Binding a DinB-like protein with a helical minibinder

The target is a DinB-like domain-containing protein, and the site is a patch of its surface made mostly of loops.

Target sequence: MESVFKTWKTSRNLYLAYFDKYTLVQLNKIPDGFSNNLIWNIGHVIVAQQALIYKLSDLQGYISGELFERYKSGTKPTEQTSENEVNELKDLLISLIEKTETDFNNEKFVTFNEKVTGTGFHLKTLKDSFEFNNYHEGLHLGLMMNIQKFV

Starting minibinder, 83 residues: GSSSGGLSDDEVAALEAELDALYEQANKLAEDYAKQLGQIKKKNPGDEKKIQQLKAKLLKKVLKQKAKIMKKVLAVKAKLAAQ

Modelled complex:
Amino acid sequence: MESVFKTWKTSRNLYLAYFDKYTLVQLNKIPDGFSNNLIWNIGHVIVAQQALIYKLSDLQGYISGELFERYKSGTKPTEQTSENEVNELKDLLISLIEKTETDFNNEKFVTFNEKVTGTGFHLKTLKDSFEFNNYHEGLHLGLMMNIQKFV
Amino acid sequence: GSSSGGLSDDEVAALEAELDALYEQANKLAEDYAKQLGQIKKKNPGDEKKIQQLKAKLLKKVLKQKAKIMKKVLAVKAKLAAQ
């Protein structure tokens, strides 16, 4: 698990750099030919990690239901993400690393509900969910690397 | 017709409150487990065999309690989804 957390921390710092590099307008831009924007992909990996680790473990986690509904699978931006919400997502990117690692080291995850993702990944254990989360964050970073060319 | 065969606004609110209370119990159970495991580790430093033995007894009790909570959660969710 040490290497899984190391990879995840590196991934989240790559995401965090987008807030320094791009303005609020650029983060919200949906380029021609794309369904979403930079800020949606950031919000999506935040809420997806909470679902993969906490919801599958029968726990509520640390994000509001409103935030989950806004960025969950199958959504897209319908209105501009405000500066206040951008700041909330920025804080969550990093604070959720510490909260999740603390909860993991304290063995808070006593149950896990296995899942087959829509693309065929079988998540039998919590470790599989952490590993899939790293893969999933890589996918969305790749999407962002293409979106950023047009903002 | 939304009240025929369905739940009233008061009944939905009561079920949602029950669901919140059940998740609070699940969160507290997980917190209590983490604290008790920490105490076991603190009281038995370096004794991994004893720590694992005591942890197994604790986890067996916690899993039984969590299963009861989650059974109730599923029942409440089923009532809400029947709308």

One stretch of the site runs from target S57 through G61, and the other includes N106, E107, K108, V110 and T111. Only S57 and N106 lie in helices. The binder faces this patch with its helices 1 and 2.

All structures and changes in binding here come from computation, not measurement. Each round makes a substitution in the baseline, the best design so far, which stays in place unless the variant ranks better.

Binder N27, on helix 1, only grazes target L59 and Q60, so what does N27M do? The variant ranks worse, and no reliable bound structure emerges. Methionine lacks asparagine's hydrogen-bonding amide, which may be useful beside this loop.

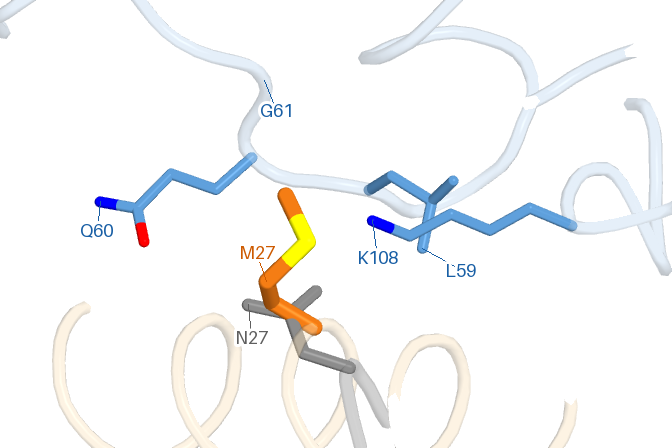
N27M near target L59, Q60, G61 and K108, with the old side chain gray, the new one orange and target residues blue. Dashes in these pictures mark polar contacts in a single prediction; a bond that most other predictions lack is treated as absent in the text.

What about E24A, which removes a helix 1 glutamate that has no lasting contact with the target? Computed binding goes up, and E24A enters the baseline. The alanine has no steady partner either, though binder A34 now rests against target K108. The effect is probably indirect: alanine favors helices, and less negative charge may suit a site containing D58 and E107.

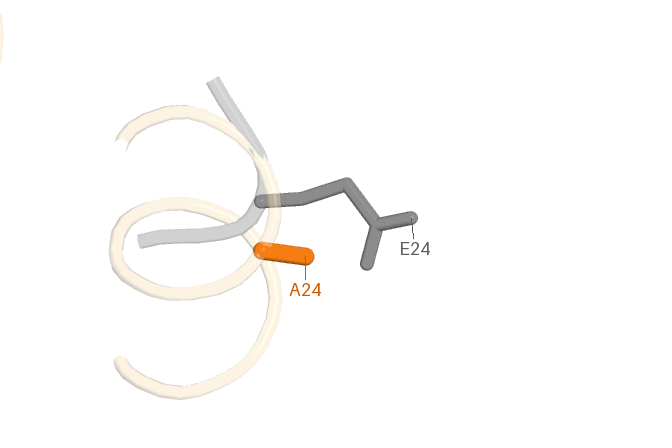
E24A, with no target residue near enough to draw.

Binder K66, on helix 2, hydrogen-bonds to target T111 and the backbone of S57 while lying against D58 and T111. How does K66F fare? It is predicted to bind far worse, and its placement is uncertain. A phenyl ring cannot donate those hydrogen bonds, which likely explains the loss.

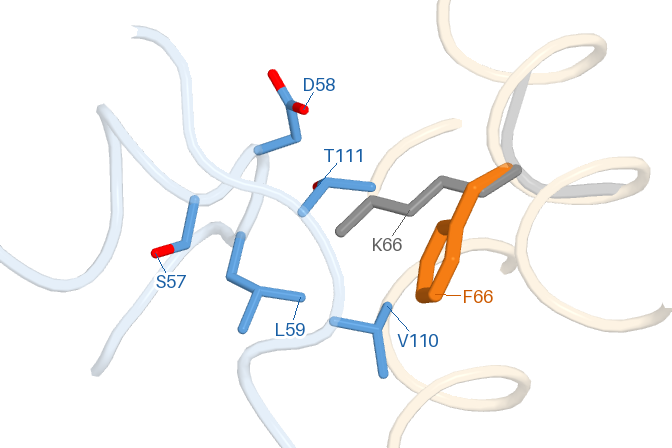
K66F overlaid on the earlier design's pose, with target S57, D58, L59, V110 and T111.

Also on helix 2, binder L59 leans on target V110. What follows from L59F? Computed binding drops sharply, leaving no dependable model of the complex. Phenylalanine is still hydrophobic, so the trouble is probably its larger, flatter shape.

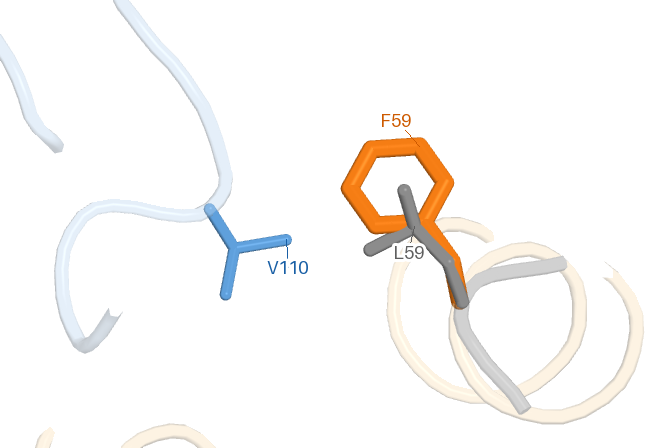
Binder L59F beside target V110.

How does K66N compare, putting an amide in place of the lysine that bonds to target S57 and T111? It ranks far worse, with no clear binding arrangement. Taken with K66F, this suggests that polarity alone is insufficient and that the position needs lysine's reach, its charge or both.

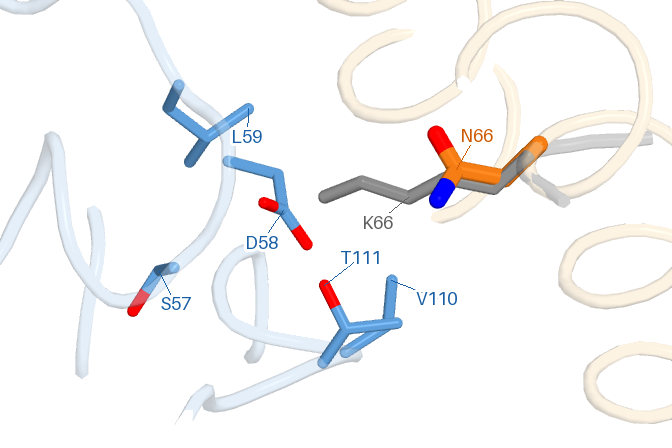
K66N overlaid on the earlier design's pose, with target S57, D58, L59, V110 and T111.

Binder A30, on helix 1, sits against target K108. What is the effect of A30W? The substitution is predicted to be severely damaging, and the binder cannot be placed with confidence. Where a methyl group already reaches the target, there is presumably no room for an indole ring.

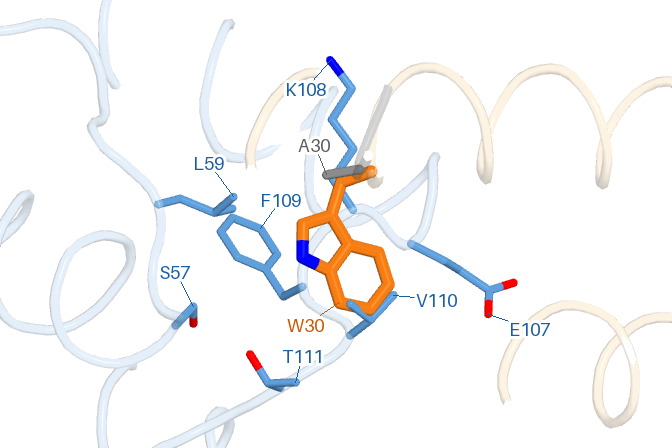
A30W overlaid on the earlier design's pose, with target residues including E107, K108 and V110.

Next door, binder E31 just brushes target K108. What happens when E31R reverses its charge? Computed binding goes down. The arginine also makes only glancing contact with K108, so the likely cause is electrostatic, with repulsion replacing a loose attraction.

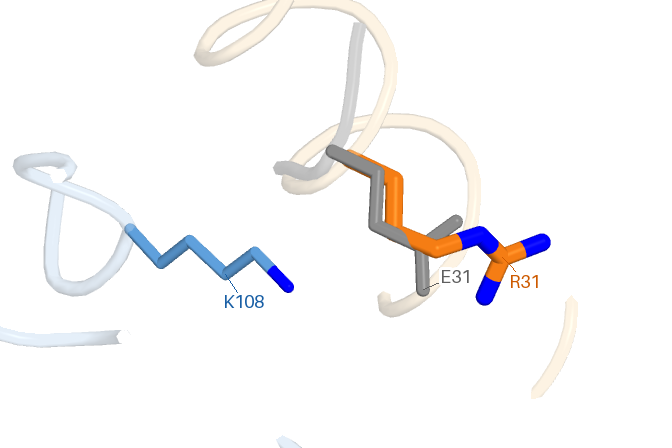
E31R beside target K108.

Back at the binder leucine that meets target V110, how does L59Y rank? Far worse, and without a trustworthy bound structure. Tyrosine shares phenylalanine's ring, which strengthens the inference that aromatic bulk fits this spot poorly.

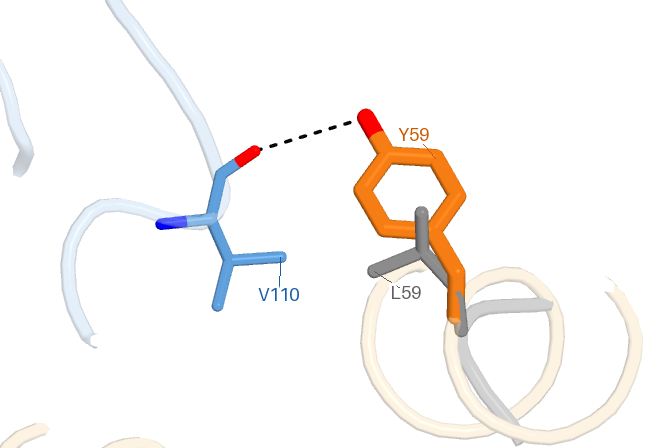
Binder L59Y beside target V110.

Binder L37, on helix 1, lies along target E107. What does L37H bring? The design is predicted to bind much worse, and its position on the target is unresolved. Leucine may cover the nonpolar stem of the glutamate in a way that a rigid, polar ring cannot.

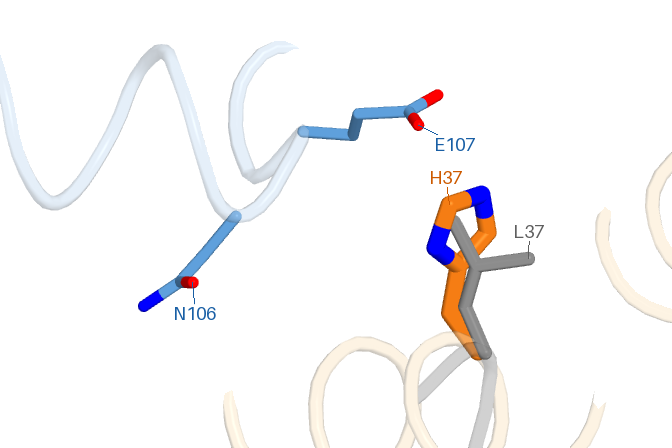
L37H overlaid on the earlier design's pose, with target N106 and E107.

On the same helix, binder A26 scarcely reaches target D58 and L59. What if A26W enlarges it? Computed binding falls steeply, and no convincing complex is found. Whatever space lies beside the alanine, tryptophan probably overfills it.

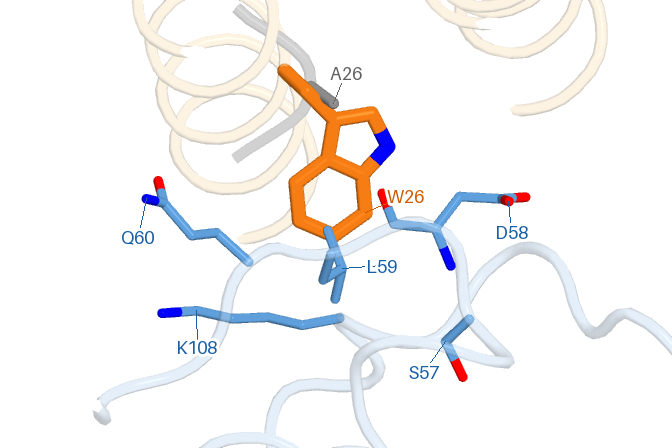
A26W overlaid on the earlier design's pose, with target S57, D58, L59, Q60 and K108.

E31D keeps the charge of the binder glutamate that skims target K108 but shortens it by a carbon. Does that matter? It is predicted to be advantageous, and the baseline becomes E24A+E31D. D31 forms a salt bridge with K108, while binder A34 loses its contact with that lysine. The shorter side chain seems to hold its carboxylate in a better place for pairing.

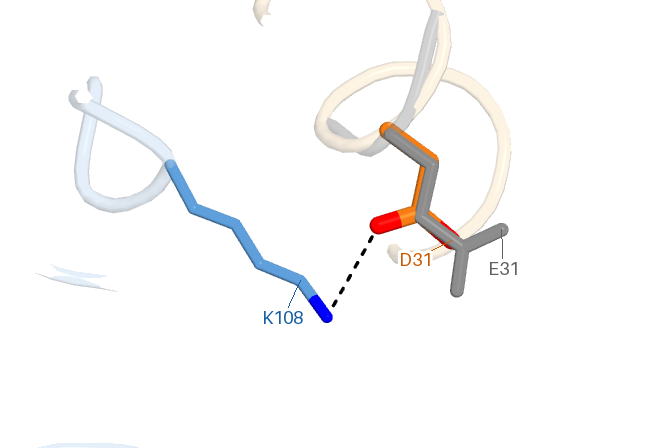
E31D beside target K108.

With binder D31 now paired to target K108, where does D31Y lead? This variant ranks far below the new baseline, and its contacts cannot be read reliably. A neutral tyrosine cannot keep the salt bridge, and its bulk may add to the cost.

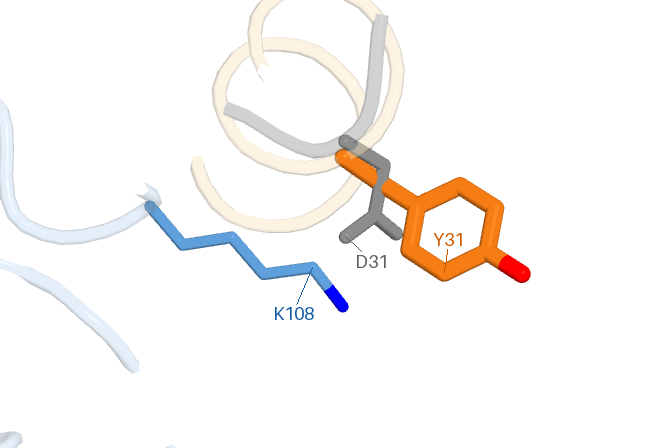
D31Y beside target K108.

A turn further along helix 1, binder A34 touches target N106. How is A34Y received? Predicted binding is much worse, with no well-defined complex. As at position 30, the helix probably runs too close to the target to admit a large ring.

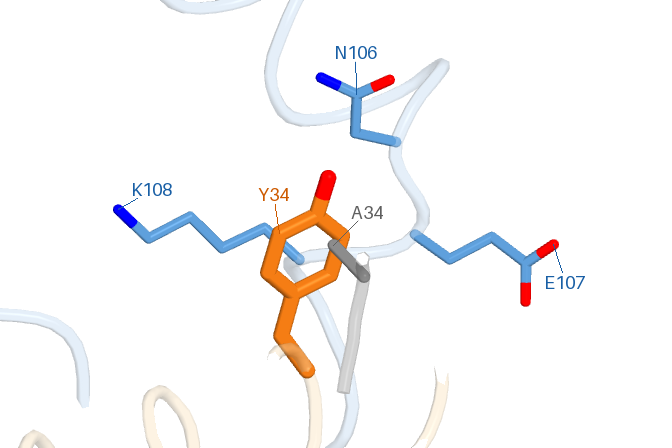
A34Y near target N106, E107 and K108.

What does A26E do to the binder alanine at the fringe of target D58 and L59? It is predicted to be highly damaging, and the binder has no settled placement. A plausible reason is that the new carboxylate lands near that of D58 and is repelled.

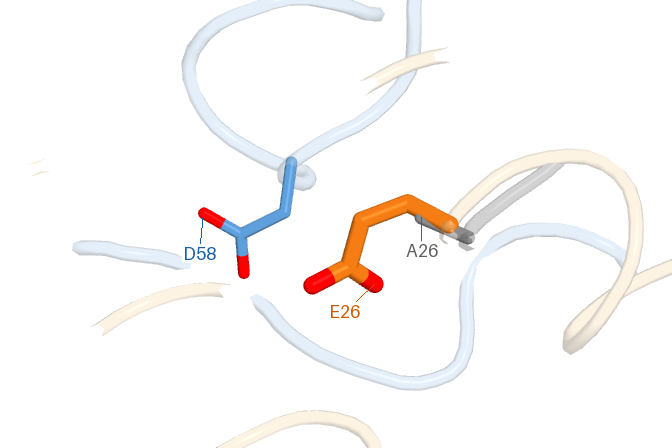
A26E beside target D58.

Binder L63, on helix 2, also contacts target V110. What comes of L63E? Computed binding goes down a long way, and the bound structure is uncertain. A charge pressed against valine would shed water without gaining a partner, which may account for the result.

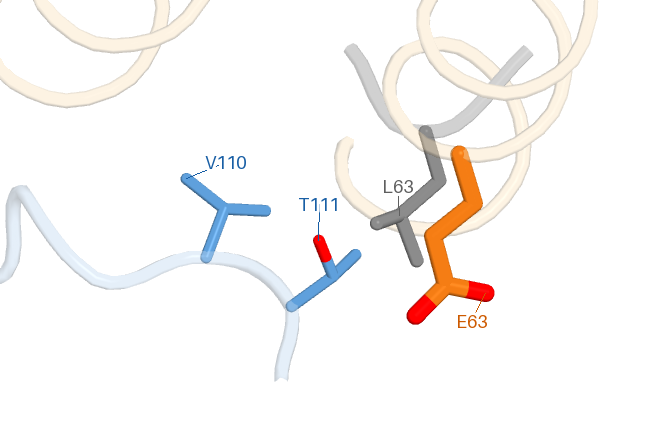
L63E near target V110 and T111.

L37R puts a positive charge where binder leucine rests on target E107. Which way does this round go? The variant ranks far worse. R37 lies against E107 and forms a salt bridge with it, but binder K41 and K55 lose their own bridges to that glutamate. The arginine appears to displace existing partners, so a new contact can still be a net loss.

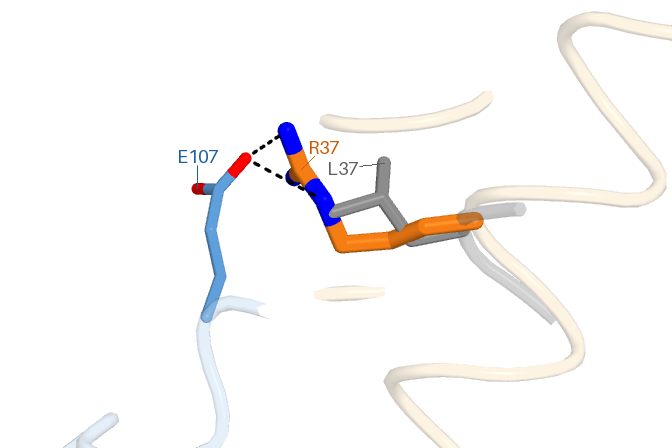
L37R beside target E107.

How does A26V fare, replacing the binder alanine that hardly meets target D58 and L59? It is predicted to bind better and joins the baseline. V26 nestles against D58, and binder K66 gains a salt bridge with the same aspartate. Valine likely fills a modest gap without tryptophan's bulk or glutamate's charge.

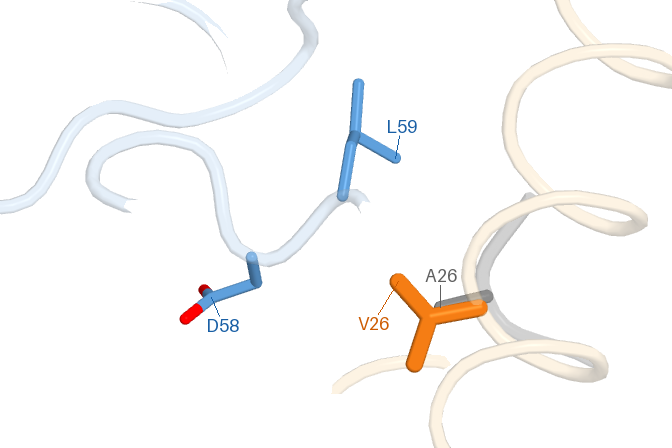
A26V near target D58 and L59.

With V26 in place, what does L37H do to the binder leucine lying on target E107? Once again it ranks far worse. H37 still touches E107, but binder K41 and K55 no longer pair with it, and binder L59 parts from target V110. Together with L37R, this suggests that leucine helps preserve the arrangement around E107.

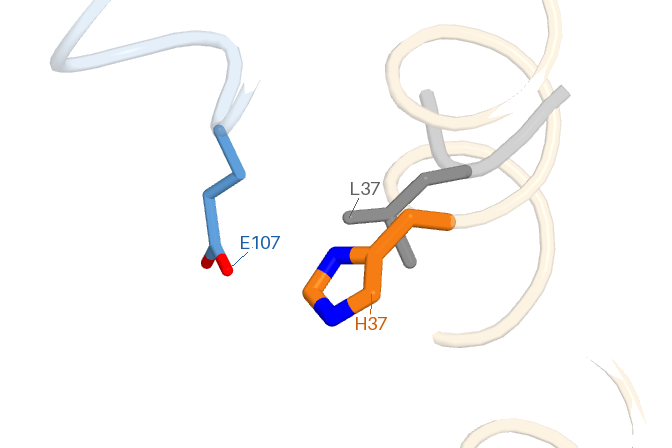
L37H beside target E107.

The best design overall is E24A+A26V+E31D, which is predicted to bind far better than the start and has a confidently modelled interface.

Its sequence: GSSSGGLSDDEVAALEAELDALYAQVNKLADDYAKQLGQIKKKNPGDEKKIQQLKAKLLKKVLKQKAKIMKKVLAVKAKLAAQ

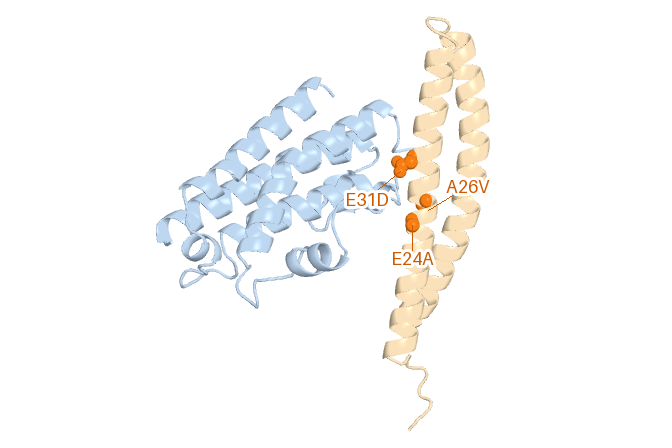
The whole final complex, with the target pale blue, the binder pale orange and the side chains changed by E24A+A26V+E31D as orange spheres.

The predictions favor a binder that gives the charged residues of this site well-placed partners. Binder K66 pairs with target D58 and hydrogen-bonds to S57 and T111, binder K41 and K55 pair with target E107, and aspartate suits position 31, opposite target K108, better than glutamate does. Binder D20, Y23 and N27 meet target Q60, with N27 hydrogen-bonding to its backbone. Binder Y23 and M70 lie against target D58, and binder Y33 against target E107 and V110, though no round tests those side chains.

Around the charges, the predictions favor nonpolar binder side chains of limited size: valine at 26, alanine at 30 and 34, and leucine at 37 and 59. Leucine is also preferred to glutamate at 63, although it is not among the final contacts, as is alanine at 24, outside the interface. The things to avoid are aromatic rings at 26, 30, 31, 34 and 59, methionine at 27, like charges facing target D58 or K108, the loss of binder K66, and replacements at 37 that separate target E107 from its lysine partners.